Fitting a nanobody to the UPF0147 protein LS215_1454

The nanobody covers a mostly helical surface of the UPF0147 protein LS215_1454 from Saccharolobus islandicus, where a tryptophan and several aliphatic side chains lie among polar and charged ones. All structures and binding outcomes here are computed, not measured.

Target sequence: MSMPYDNEAKIKQAVILLQKIVNDTSVPRNIRRAATDAIRNLQDLGLSPAVRAANAIGILEDISQDPNMPTHARISIWNVVSILETVKD

Starting nanobody: QLQLVESGGGLVQAGGSLRLSCTASGRSNPMGWFRQGPGKEREFVALIFIRTGKTYYADSVKGRFTISRDNAKNTLYLQMNSLKSEDTAVYYCAAFVFDEETGEPYTYWGKGTRVTVSS

Structure prediction before any mutation:
């Protein structure tokens, strides 16, 4: 309760933000699909938190090349990256 | 609070060059540039991931603009070459920060620097 955010709490917060993108119909389908794939990687409990975060970051960096990504989705995705880059084993 | 101070804007002839700077008061990852033209919504220009050095550009600026960072000075740059009238806008520096004490991600914006490209 007074503990700093741990890795699983950070991942859960990242998933919540990504789910908002998945549910946003103003975001193109391929970008929403990349957000879904990032969530799946974040929830892969067979991998350590840092590996899950790194895999999700890779997906999000790759989709950042899409010129059709709306500005609000870009901001949301980069806020997710800011969280995930703090996840360490 | 993170503070961002942009500079380098001005009036330039089409085909000319400008270099924008943004000095940040703290650490962030990633950082980037956005712009807002007259009567338009704010749009993405360029981004750099500080830890990896990877860069991304809007299609409209690829090949003409270069984003870079001086880690020692904590300063972000945007080199703008071959400027067009369509590049006229207020350019904003953006920084993305996760605050581990609050558990919240934040987006910080500078106040903007104006670039005007005349024919």
């Amino acid at each position: 309760m007074s503990m700093p955010y741990d890795n699983e709490a950070k991942i859960k917060q990242a998933v919540i933000l990504l789910q908002k993108i998945v549910n946003d119909t103003s975001v193109p389908r391929n970008i929403r699909r990349a957000a879904t794939d990032a969530i799946r990687n974040l929830q892969d409990l067979g991998l350590s938190p840092a590996v899950r975060a790194a895999n999700a970051i890779g997906i999000l960096e790759d989709i950042s090349q899409d010129p059709n990504m709306p500005t609000h989705a870009r901001i949301s995705i980069w806020n997710v990256v800011s969280i995930l880059e703090t996840v360490k084993d | 609070q993170l503070q961002l101070v942009e500079s380098g804007g001005g009036l330039v002839q089409a085909g000319g060059s400008l270099r924008l700077s943004c000095t940040a008061s703290g650490r962030s990852n990633p950082m980037g540039w956005f712009r807002q033209g007259p009567g338009k919504e704010r749009e993405f220009v360029a981004l750099i991931f500080i830890r990896t050095g990877k860069t991304y550009y809007a299609d409209s600026v690829k090949g003409r603009f270069t984003i870079s960072r001086d880690n020692a000075k904590n300063t972000l740059y945007l080199q703008m070459n071959s400027l067009k009238s369509e590049d006229t806008a207020v350019y904003y520096c953006a920084a993305f920060v996760f605050d581990e004490e609050t558990g919240e991600p934040y987006t910080y914006w500078g106040k903007g620097t104006r670039v005007t490209v005349s024919s």

Numbering is sequential along each chain and follows no antibody scheme. Each candidate makes changes to the template, the best nanobody so far.

The first candidate carries E104Y, replacing a glutamate that only grazes target Q13. The change is expected to make little difference and is not kept. Tyrosine also just grazes Q13, so its ring apparently finds little to pack against.

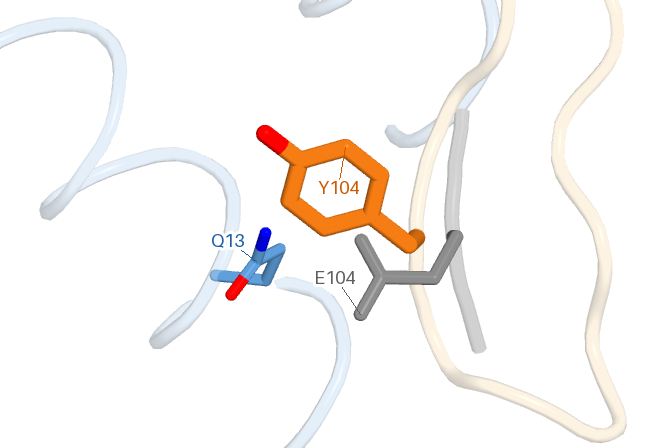
E104Y beside target Q13, with the old side chain gray, the new one orange and the target blue. These views use one predicted model apiece and draw its polar contacts as dashes; some don't hold up in repeat predictions, and the text doesn't count them.

The next combines F49R/Y56D/V97L/T107W. Binder F49 lies against target E61 and V81, and Y56 against target E61, S64 and Q65; V97 brushes target S82, and T107 hydrogen-bonds to target N79. Together the changes are expected to hurt badly. No reliable bound arrangement emerges, so contacts cannot explain the loss, though aspartate at 56 might repel target E61.

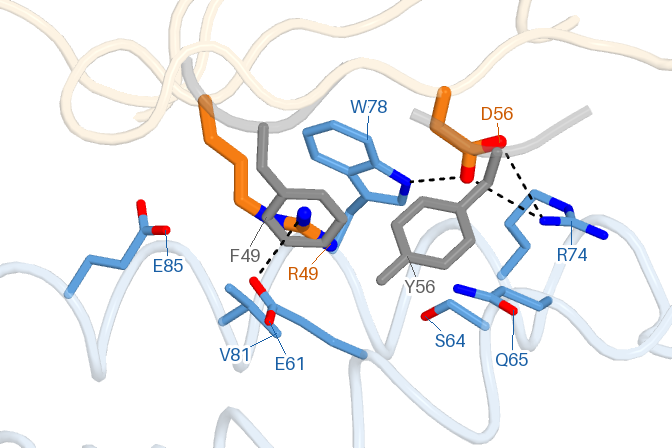
F49R and Y56D with target E61, S64, Q65, W78 and V81.

V97T/T102L/E104R alters three residues that lightly touch target S82, Y5 and Q13, respectively. The expected effect is neutral, and the template stands. T97 gains a backbone hydrogen bond with target S82, L102 has no lasting contact, and R104 only skims target Q13, suggesting little net change at the rim.

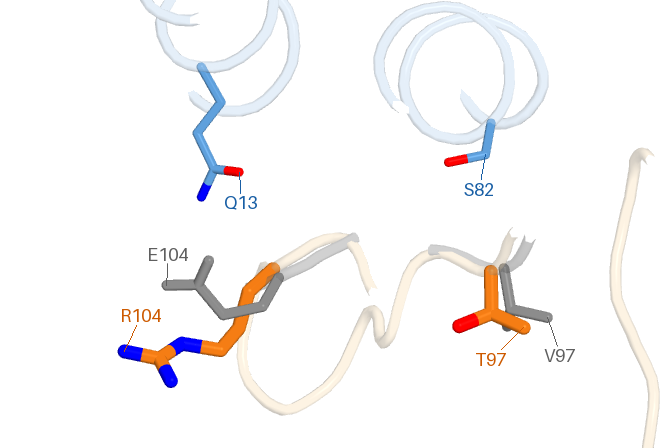
V97T and E104R with target S82 and Q13.

F96T removes a ring that rests on target I75 and W78. This is expected to help, and the candidate becomes the template. Threonine packs against target W78 and N79, while binder N29 gains packing with target E85 and binder T52 a hydrogen bond to target E61. The smaller side chain may let the surrounding interface settle differently.

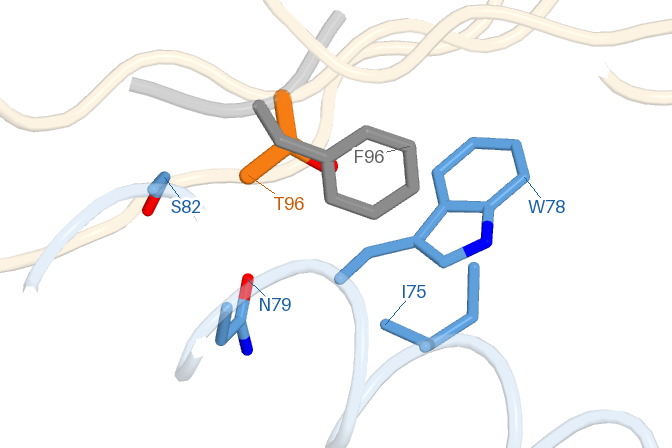
F96T among target I75, W78, N79 and S82.

F98Y adds a hydroxyl to a ring lodged among target K10, S82, I83 and T86. It too is expected to help and is carried forward. Tyrosine keeps the same partners, and binder F34 regains contact with target T71. A ring with a polar tip plausibly suits these partly polar surroundings.

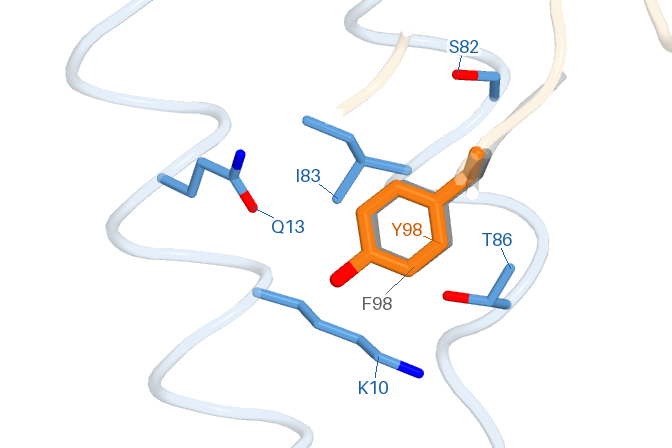
F98Y among target K10, S82, I83 and T86.

In N29Q/F49R/T96F/E104Q, the outgoing N29 hydrogen-bonds to target E85, F49 covers target E61, S64 and V81, T96 meets target W78 and N79, and E104 grazes target Q13. The set is expected to help slightly, and all four changes enter the template. R49 lies against target W78 and forms salt bridges with both E61 and E85, while binder Q104 hydrogen-bonds to target Q13. Q29 keeps only glancing contacts, and F96 returns to target I75 and W78. The new polar pairings may offset the reversal of a helpful change, but none is tested alone.

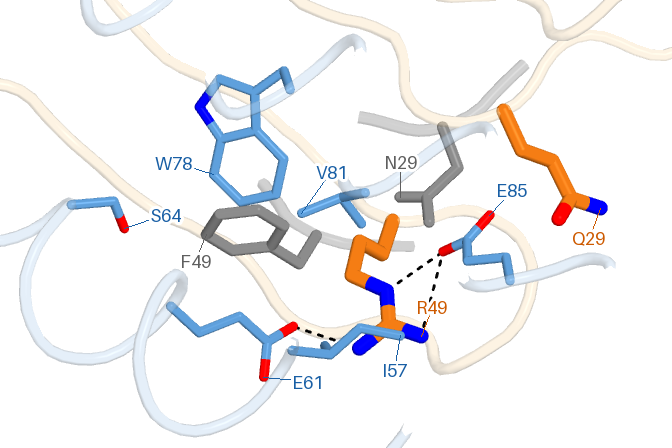
F49R and N29Q with target E61, W78, V81 and E85.

K54Y/V97M/E100M replaces the valine near target S82 and two salt-bridging residues: K54, paired with target E61, and E100, paired with target K10. The combination is expected to hurt and is dropped. Y54 and M97 scarcely reach the target, while M100 packs against target K10 and T86. Lost charge pairing could be responsible, as could the longer side chain at 97.

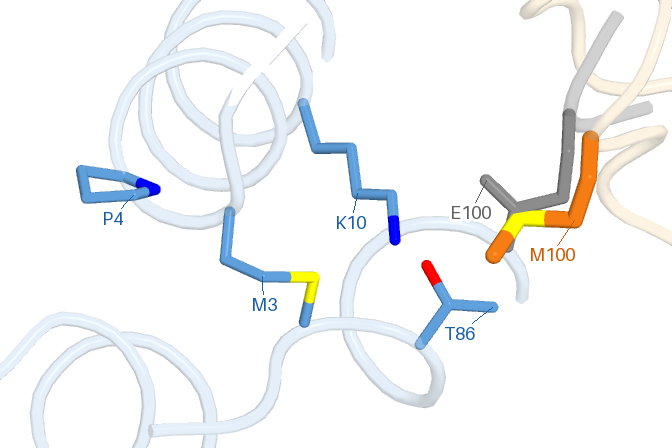
E100M with target M3, P4, K10 and T86.

V97L alone enlarges the residue that brushes target S82. Even this modest change is expected to hurt. Leucine makes the same faint contact, but binder Y98 loses its packing against target S82. The extra bulk may disturb the neighboring loop, although the contacts do not settle the cause.

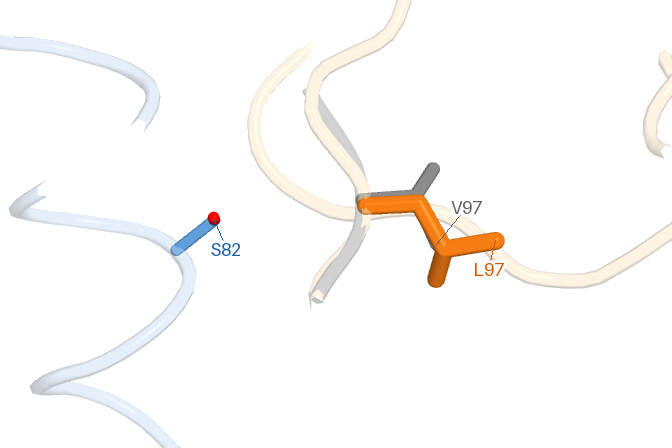
V97L beside target S82.

E101V changes a residue with no lasting target contact. It is expected neither to help nor to hurt, so the template remains. Valine also finds no steady partner, which probably explains the indifference.

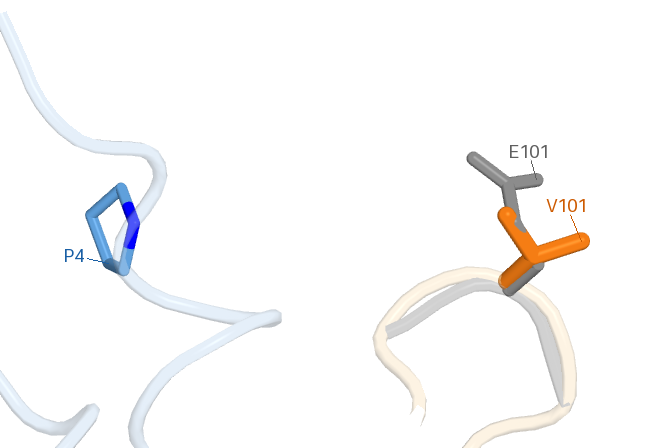
E101V with target P4.

F96A/E101V/G103Y joins that change to two others, at the ring resting on target I75 and W78 and at a glycine skimming target Q13. This candidate is expected to hurt binding. A96 retains only target W78, V101 remains unengaged, and Y103 makes a backbone hydrogen bond with target Q13. Alanine may be too small, since phenylalanine and threonine each reach a second target residue, but replacing the flexible glycine could also carry a cost.

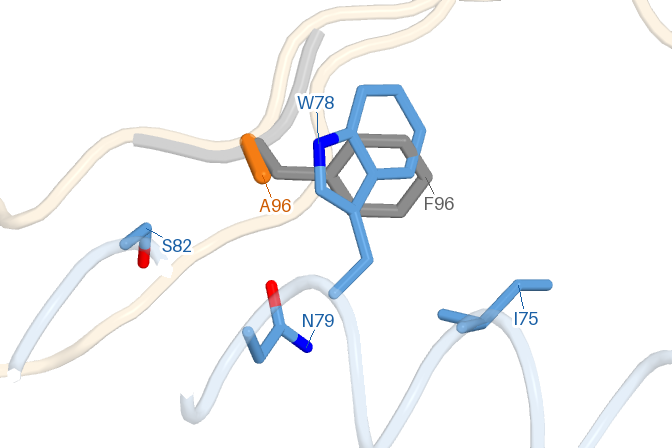
F96A among target I75, W78, N79 and S82.

Next comes Q29K/Y98I/G103V/T107F. In the template, Q29 grazes target S82 and E85, Y98 sits against target K10, S82 and I83, G103 skims target Q13, and T107 touches target I75 while hydrogen-bonding to N79. These changes are expected to hurt severely. K29 disengages, I98 contacts target Y5 and I83, V103 meets target Y5, K10 and Q13, and F107 covers target I75 and W78. The new hydrophobic packing seemingly cannot repay losses that include the ring at 98 and the hydrogen bond at 107.

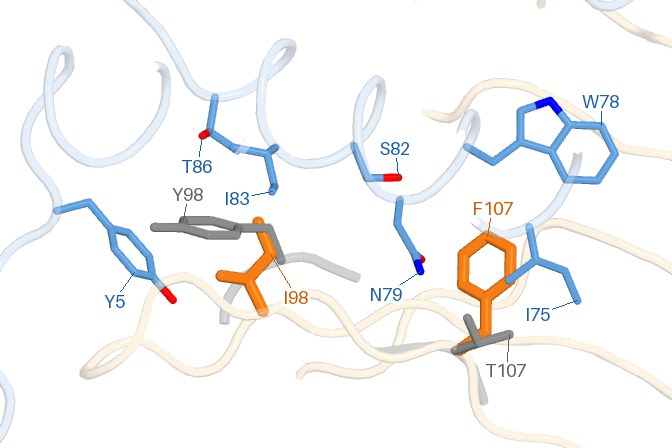
Y98I and T107F with target Y5, I75, W78, N79 and I83.

K54H exchanges the lysine that forms a salt bridge with target E61. Binding is expected to stay about the same, and lysine is retained. Histidine hardly reaches E61, so this bridge appears dispensable, perhaps because binder R49 already pairs with that glutamate.

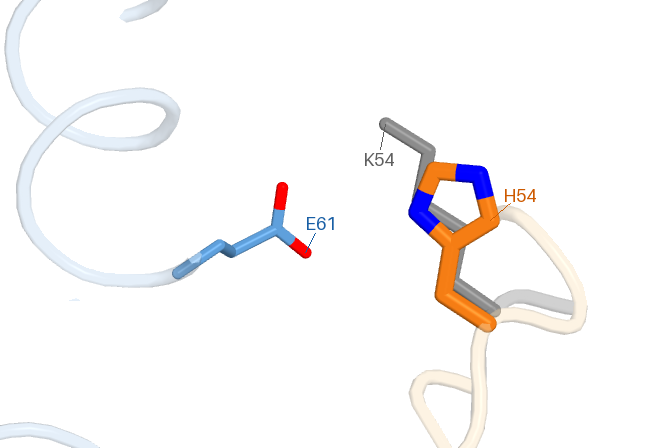
K54H beside target E61.

P30A/K54R/E101R changes the same lysine, a proline lying against target W78 and S82, and the unengaged glutamate at 101. The trio is expected to help and gives the new template. A30 keeps contact with target W78, R54 forms salt bridges with both target E61 and D62, and R101 brushes target Y5. Reaching a second acidic residue is a plausible benefit, though the three contributions cannot be separated.

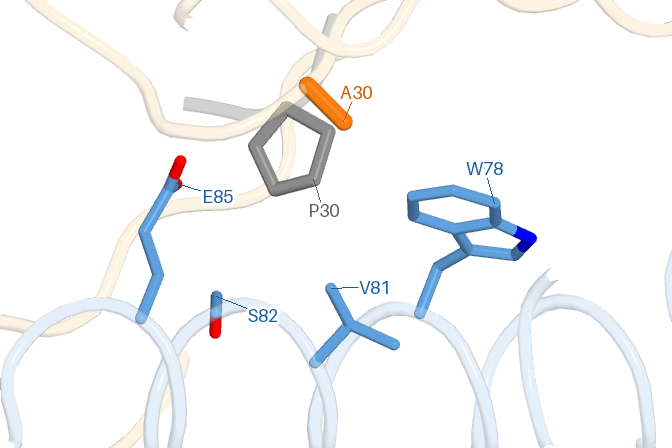
P30A with target W78, V81, S82 and E85.

Y106T shortens a side chain in marginal contact with target N79. No appreciable effect is expected, and the change is left out. Threonine touches N79 just as lightly, suggesting that the ring adds little to the interface.

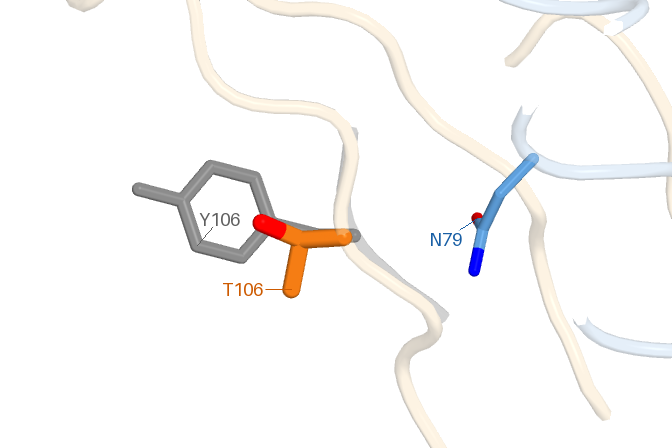
Y106T beside target N79.

In R54N/Y56K/V97H/P105E, the outgoing R54 bridges target E61 and D62, while Y56 hydrogen-bonds to target E61 and also lies against S64, Q65 and W78. Binder V97 brushes target S82, and P105 rests on target N79 and I83. The set is expected to hurt greatly. N54 and H97 have no steady partners, K56 holds only target E61, and E105 hydrogen-bonds to target Q13 and keeps N79 but loses I83. Stripping away packing and charge pairing together probably accounts for much of the decline.

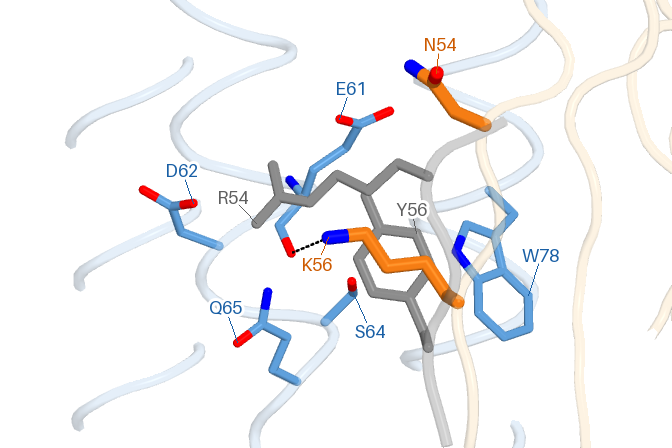
Y56K and R54N with target E61, D62, S64, Q65 and W78.

The best design overall is therefore the template established by P30A/K54R/E101R. It differs from the start by N29Q/P30A/F49R/K54R/F98Y/E101R/E104Q and is predicted to bind far better, with a confidently modelled interface.

Final nanobody: QLQLVESGGGLVQAGGSLRLSCTASGRSQAMGWFRQGPGKEREFVALIRIRTGRTYYADSVKGRFTISRDNAKNTLYLQMNSLKSEDTAVYYCAAFVYDERTGQPYTYWGKGTRVTVSS

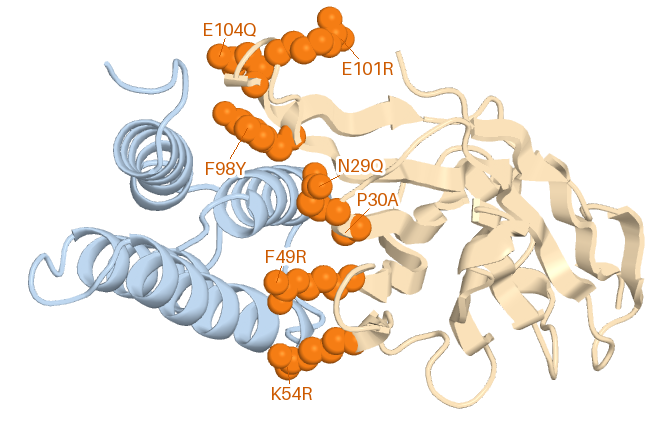
The final complex, with the target pale blue, the binder pale orange and side chains that differ from the start as orange spheres.

The predictions favor a hydrophobic center bordered by complementary charges. Binder F34, L47, F96 and W109 cover target I75 and W78, although threonine outperforms phenylalanine at 96 in the one direct comparison. Arginines at binder positions 49, 51 and 54 meet the acidic target residues E61, D62 and E85, while binder E100 pairs with target K10. Tyrosine is favored over phenylalanine at 98 on the evidence of a single change. Support for the arginines at 49 and 54, and for keeping the Y56 ring, the P105 packing and the T107 hydrogen bond, comes only from combined changes.

The predictions disfavor leucine at 97 and, less certainly, other large residues there, alanine at 96, a charged residue at 56, isoleucine at 98 and an aromatic ring at 107. Positions 101, 104 and 106 tolerate the single changes tried but gain nothing from them.